The target is a Trp operon repressor homolog from Gammaproteobacteria. The site of interest is mostly helical and mixes arginines and other polar residues with hydrophobic ones.

Target sequence: MENVRWQSVLELVSLPRASEDTAMLLGLLLSHDEREAIGGRLAVFRALLDGQQSQRQIAASLGVSIATITRASNNLKTMSEAERALLSRLIL

The binder is an antibody Fv, whose heavy (HC) and light (LC) chains are each numbered sequentially.

Starting design: VH: QVQLLQGGAGLLKPSETLSLTCAVYGGSVSDVDISWIRQPPGKGLEWIGEILDNTIINYNPSLESRISISVDTSKNQVFLRVRFVTAADTAVYFCSGVYLDDDSDEVVYIWGQGTMVTVSS VL: DIVMTQSPLSLPVTPGEPASISCRSSQSLIDPFGLNLLVWYLQKPGQAPHLLIYLADERASGVPGRFSGSGSGTDFTLKISRVEVEDVGVYYCMQGKQPPHTFGQGTKLEIK

The predicted pose of the binder on its target:
Amino acid sequence: MENVRWQSVLELVSLPRASEDTAMLLGLLLSHDEREAIGGRLAVFRALLDGQQSQRQIAASLGVSIATITRASNNLKTMSEAERALLSRLIL
Amino acid sequence: QVQLLQGGAGLLKPSETLSLTCAVYGGSVSDVDISWIRQPPGKGLEWIGEILDNTIINYNPSLESRISISVDTSKNQVFLRVRFVTAADTAVYFCSGVYLDDDSDEVVYIWGQGTMVTVSS
Amino acid sequence: DIVMTQSPLSLPVTPGEPASISCRSSQSLIDPFGLNLLVWYLQKPGQAPHLLIYLADERASGVPGRFSGSGSGTDFTLKISRVEVEDVGVYYCMQGKQPPHTFGQGTKLEIK
């Protein structure tokens, strides 16, 4: 089952924890580069969903290529309105 | 679509200041990220610097003490200045741009025609 | 600075044959989204460079389908499935990951 291991991760991270325990867990499970990548993706999606900045402003302020921001924006456009609303509630 | 047209002086003496322009047509300079790239005769490309979102300026550290990039939105132009030129600054100078095409939602890369700059010995 | 290394530097090709150009970077070009910030340009004789490929594998609008890019991290390849006479010129890779942005030395494609 290709998603069995991923399901285990989902179940684990869904449990409530103190932030220092979560930091220890994610520090074990993720490399430094992986943590930086996840943080960067979160910042980009938050900025896009917030709607206060243009894509060029987001690229400049976060130090990310405009091509990357455009790819992320187009990925969000493939989601349904309901999915985007849920995502906004989860991460804004 | 958006085009870049270059202007400025092509023949200089050592120690003079090189001044080049990059004019934006078919769009606003405020919507284009501009870079300057040069190419010495018969050689490869060298990135000089960029201006992003009309505010963030990055320079090649090898030239940083001598260069400036600025924008004049009223003229719809970006400028490059290189002070204290020498024969080593002889090259074709290009401006290039990146913008979002409203019709296709795609990132578009464009280049100016280039300006040959010669610094006499 | 990220050093970009192309091979071969000279590439004589018979029309109709495939061509392949390698580009290697001294550091990974992967951005926080897992995208490779690698660009391919073609400079035809007497012209400014023009874009072929961005994000390592995205063909620019108007670029013929015989051009393709691939690779990830530090190793990238530009392929031309069937070279045409109009493809002559110098091919450059460039990293867009961080300033100062840097180019490979160029690969001169010629008809033999």

Every structure and outcome here is computed by a predictive model, and none has been confirmed by experiment. Each step makes one or more substitutions in the running best, which is at first the starting design.

## Step 1: LC L35P

True or false: LC L35P would cost the binder some binding. True, binding is predicted to fall. Proline restricts the CDR-L1 backbone, but neither version is placed reliably on the target, so contacts cannot explain the loss.

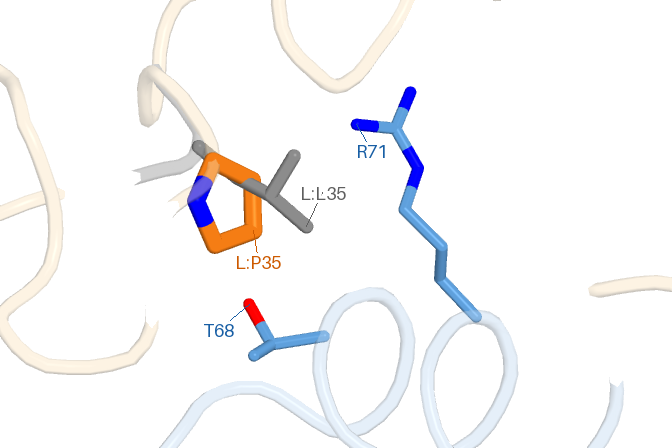
LC L35P near target T68 and R71, with the old side chain gray, the new one orange and target residues blue. These views use one predicted model apiece and draw its polar contacts as dashes; only those that persist from model to model count as bonds in the text.

## Step 2: HC D105N

Suppose HC D105N were present. Would this become a poorer binder? No, a better one in the model, and the substitution is kept. The previously uncertain complex takes a definite arrangement, with N105 in CDR-H3 hydrogen bonding to target Q55, S73 and N74. Asparagine's amide both donates and accepts hydrogen bonds, which probably suits this polar patch better than aspartate, an acceptor only.

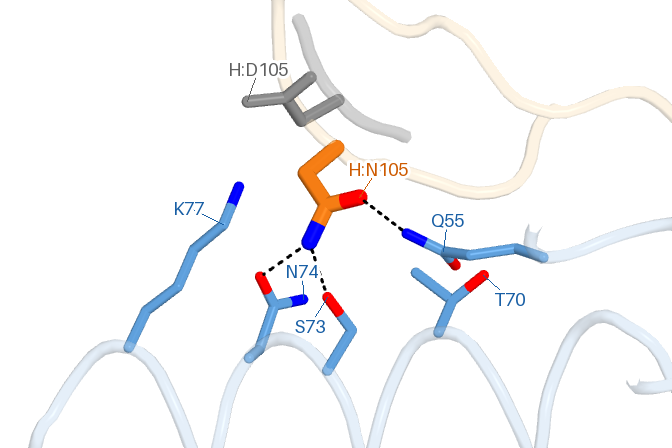
HC D105N with target Q55, S73 and N74.

## Step 3: LC L55G

Is the LC L55G variant worth pursuing for binding? No, it is predicted to bind far worse. This CDR-L2 leucine rests against target A67 and R71. Glycine removes that side chain, which may be why the model can no longer place the binder with confidence.

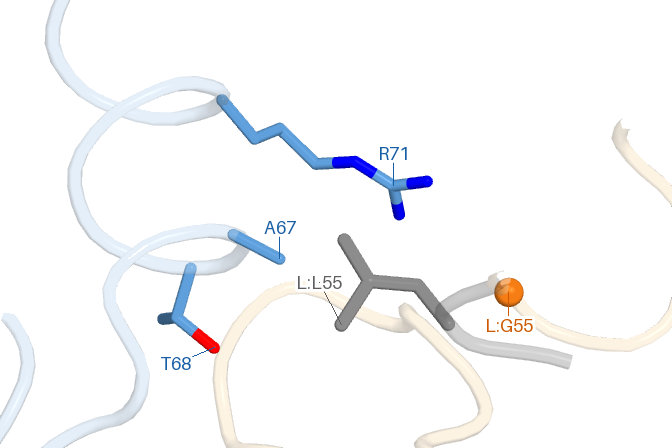
LC L55G with target A67, T68 and R71.

## Step 4: HC V32G

Is the binder worse after HC V32G than the running best? Yes, far worse by prediction. The valine only grazes target R56, yet without it the docking becomes uncertain. So slight a contact explains little; valine may instead support the shape of CDR-H1.

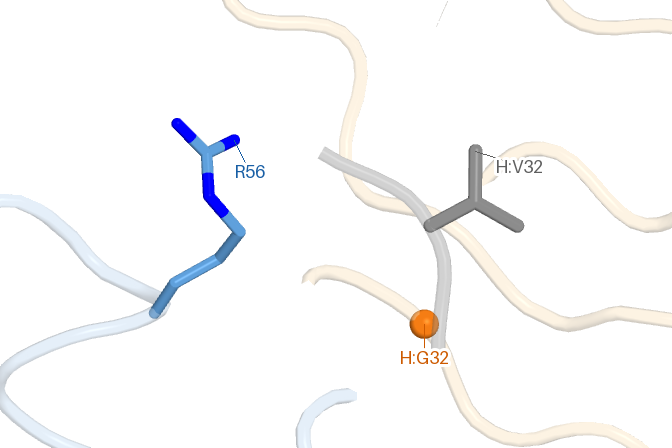
HC V32G beside target R56.

## Step 5: LC F33W

Does LC F33W damage binding? It does; modelled binding suffers. F33 in CDR-L1 nestles among target R41, V44, F45, T68 and A72, with a backbone hydrogen bond to R41. Tryptophan yields no dependable arrangement, suggesting that its larger ring system does not fit.

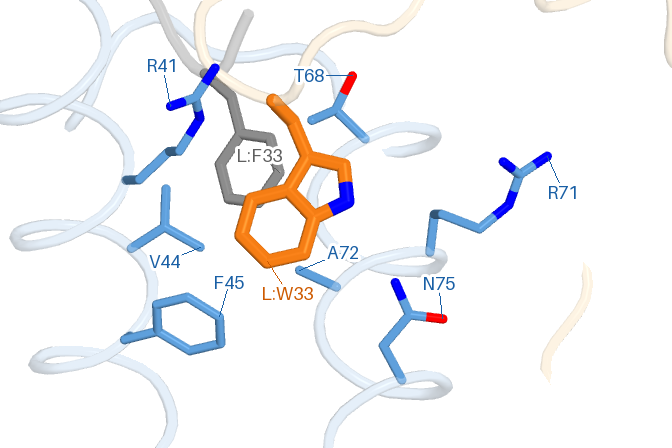
LC F33W among target R41, V44, F45, T68 and A72.

## Step 6: HC D31M and LC L55K

How does HC D31M with LC L55K compare with the running best in affinity? It is predicted to fall far short. HC D31 makes a backbone hydrogen bond to target R56, and LC L55 lies against target A67 and R71; the variant has no trustworthy placement. Losing a negative charge near one arginine and adding a positive charge near another could both hurt, but their effects cannot be separated.

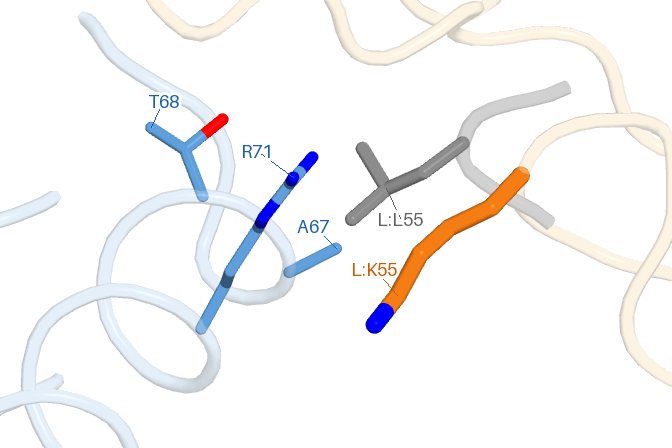
LC L55K with target A67, T68 and R71.

## Step 7: HC D31N

True or false: HC D31N would cost some binding. True, computed binding drops. The backbone hydrogen bond to target R56 survives, while HC I56 gains contact with target A60 and HC N105 loses its bond to target S73. That lost bond, or weaker electrostatic attraction to R56, may be responsible.

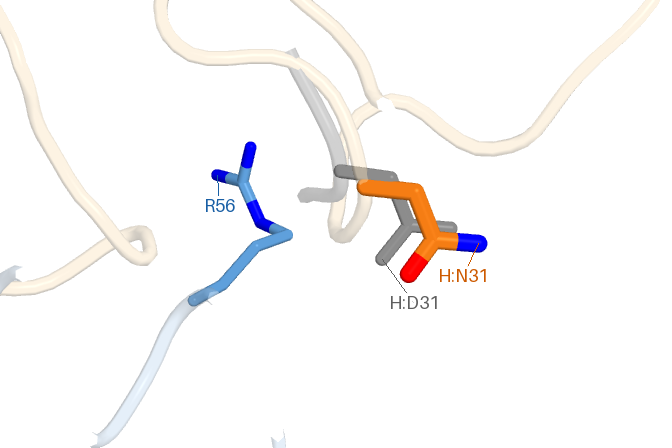
HC D31N beside target R56.

## Step 8: LC G34F and LC L55W

Suppose LC G34F and LC L55W were present. Would the binder be poorer? Yes, it is expected to be much poorer. LC G34 skims target A37 and R41, while LC L55 meets target A67 and R71. With both enlarged, the model finds no convincing complex. Crowding is plausible, though neither substitution alone can be blamed.

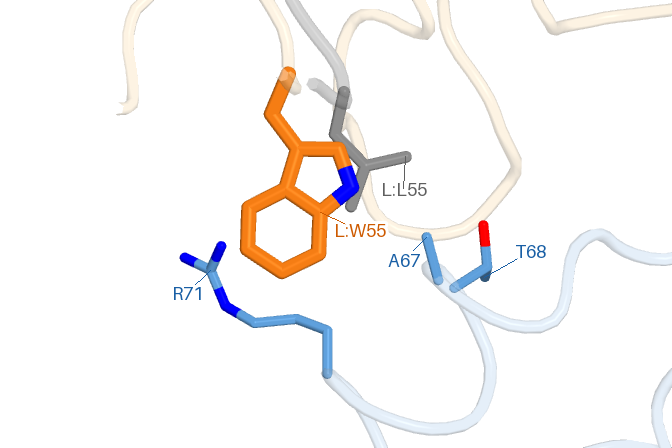
LC L55W with target A67, T68 and R71.

## Step 9: LC G34W

Is LC G34W worth pursuing for binding? No, it binds worse in the model. Glycine brushes target A37 and R41, whereas tryptophan brushes only R41. HC D53 gains contact with target Q57, and LC P32 with target A37. However, LC Y54 leaves target A67, and target R71 loses both its LC L55 contact and its salt bridge to LC D57. The bulk seems to shift the binder while adding little contact itself.

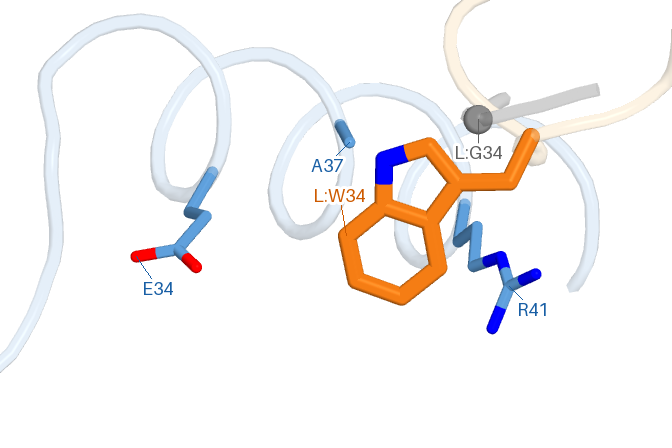
LC G34W with target E34, A37 and R41.

## Step 10: HC Y109W and LC F33I

Is the binder worse after HC Y109W and LC F33I? Yes, predicted binding is weaker. Either residue at HC 109 scarcely reaches target A67. LC I33 keeps its hold on target R41, V44 and T68 and adds G40, but gives up F45 and A72. Isoleucine's shorter reach is a plausible cause, although the pairing leaves this unproven.

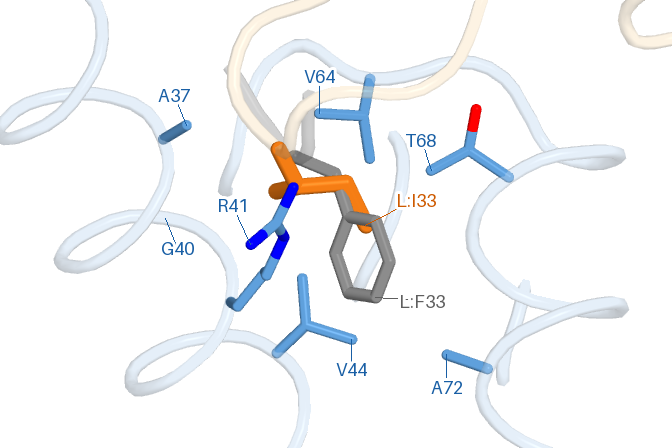
LC F33I with target G40, R41, V44, T68 and A72.

## Step 11: LC L37F

Does LC L37F damage binding? It does, and the predicted loss is large. This CDR-L1 leucine only lightly touches target S65 and T68, and with phenylalanine the binder's position becomes uncertain. There may be too little room for a rigid ring.

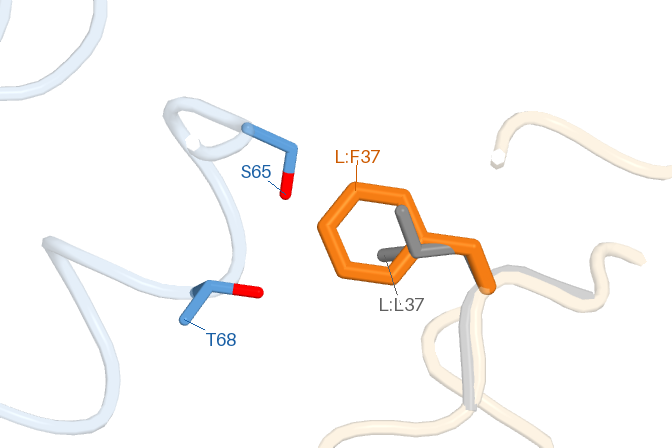
LC L37F, laid onto the earlier design's pose, near target S65 and T68.

## Step 12: HC L100V

How does HC L100V compare with the running best in affinity? It comes out ahead in the prediction and is carried forward. Leucine in CDR-H3 contacts target Q55; valine contacts both Q55 and I66. HC D33, D53 and I56 also settle against target R56, Q57 and A60, respectively.

In exchange, LC F33 loses its backbone bond to target R41, and target R71 loses its LC L55 contact and LC D57 salt bridge. The shorter side chain may let the HC sit closer.

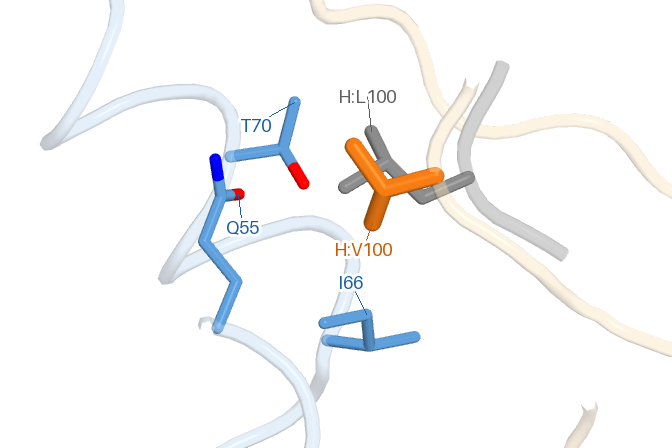
HC L100V with target Q55, I66 and T70.

## Step 13: HC V107P

True or false: HC V107P would cost some binding. False; it gains predicted binding and joins the running best. Proline lies against target A67 and T70, as valine does. HC V100 trades target Q55 for T70, and HC E106 gains a hydrogen bond to target N74. Proline may hold CDR-H3 in a favorable shape.

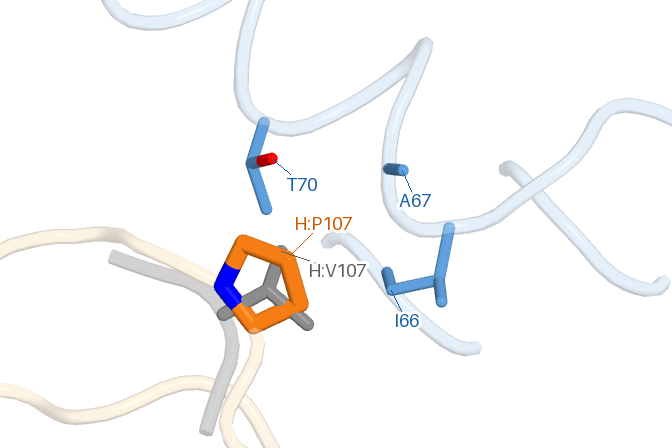
HC V107P with target I66, A67 and T70.

## Step 14: HC P107E

Suppose HC P107E were present. Would the binder be poorer? Yes, according to the model, so proline stays. Glutamate still meets target A67 and now hydrogen bonds to T70, while HC L52 reaches target A60 and LC L55 regains target R71. But target N74 loses its packing and backbone bond with HC N105 and its bond with HC E106, consistent with proline organizing the loop.

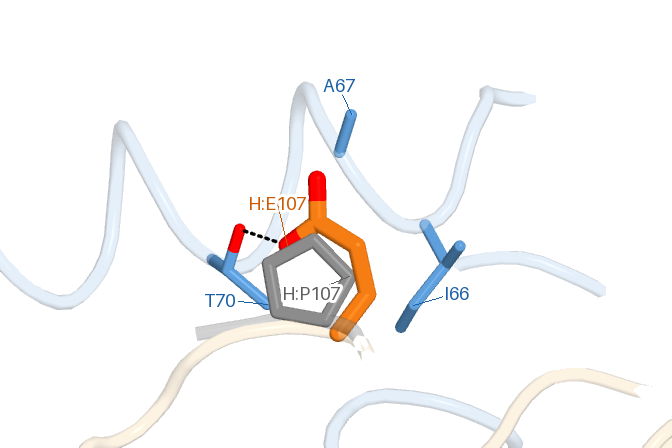
HC P107E with target I66, A67 and T70.

## Step 15: LC K97R

Is LC K97R worth pursuing? Not for binding, which is predicted to be about the same, so lysine stays. Neither side chain at this CDR-L3 position makes a consistent target contact, and the charge is preserved.

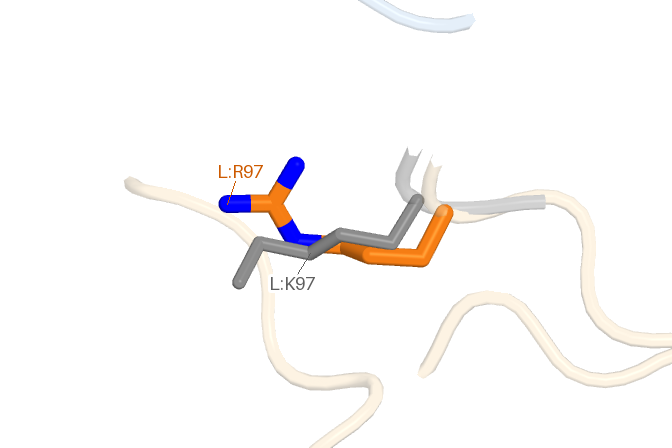
LC K97R, with no target residue close enough to draw.

## Step 16: HC V98I and LC P32I

Is the binder worse after HC V98I and LC P32I? No, it is predicted to bind better, and both are kept. HC V98 only grazes target R56 and I66, whereas I98 packs against I66. LC I32 retains proline's contact with target A37 and backbone bond to R41, and adds G40. Both appear to fill space, but neither can be credited separately.

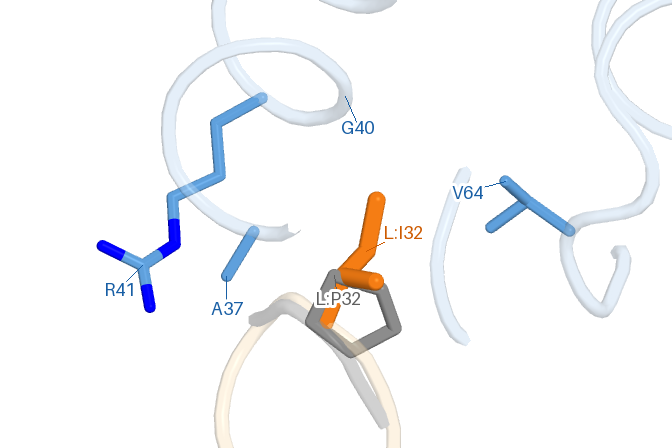
LC P32I with target A37, G40, R41 and V64.

## Step 17: HC D33W

Does HC D33W damage binding? It does; computed binding declines. This CDR-H1 aspartate lies against target R56 and forms a salt bridge with it, whereas tryptophan contacts target A59 and I66. HC L52 gains a backbone bond to target R56 and contact with A60. However, HC D31 loses its backbone bond to target R56, and HC D53 loses its R56 salt bridge and Q57 contact. The new packing apparently cannot replace that charged network.

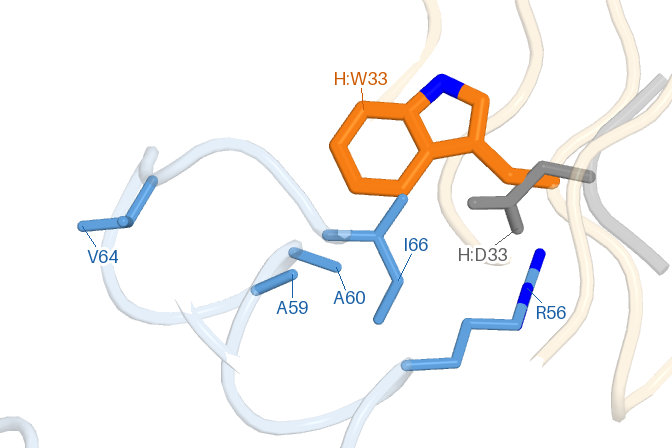
HC D33W with target R56, A59, A60 and I66.

## What the target wants

The overall best design comes from step 16 and carries HC V98I, L100V, D105N and V107P, plus LC P32I. It is predicted to bind far better than the start, with a confidently modelled interface.

Final design: VH: QVQLLQGGAGLLKPSETLSLTCAVYGGSVSDVDISWIRQPPGKGLEWIGEILDNTIINYNPSLESRISISVDTSKNQVFLRVRFVTAADTAVYFCSGIYVDDDSNEPVYIWGQGTMVTVSS VL: DIVMTQSPLSLPVTPGEPASISCRSSQSLIDIFGLNLLVWYLQKPGQAPHLLIYLADERASGVPGRFSGSGSGTDFTLKISRVEVEDVGVYYCMQGKQPPHTFGQGTKLEIK

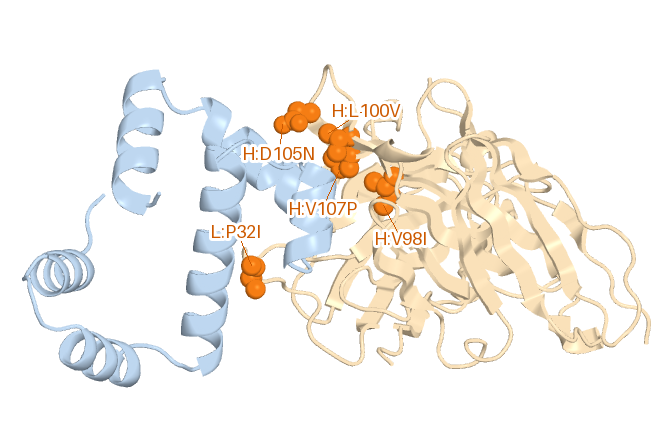
The final complex, with the target pale blue, the binder pale orange and side chains that differ from the start as orange spheres.

On the HC, the predictions favor aspartates around target R56: D33 and D53 for salt bridges, with D31 nearby. In CDR-H3 they favor compact nonpolar residues, I98, V100 and P107, over target I66, A67 and T70. A neutral amide at HC 105 suits target Q55, S73 and N74, with HC E106 adding a bond to N74.

On the LC, they favor F33 against the target patch around V44, F45 and A72, flanked by aliphatic I32, L35 and L37, with L55 on target A67. LC D31 hydrogen bonds to target T68, and LC E58 forms a salt bridge with target R71.

The predictions disfavor removing the acids near target R56, cutting HC V32 or LC L55 down to glycine, and adding aromatic bulk at LC 33, 34 or 37. Proline depends on its setting, helping at HC 107 but hurting at LC 35.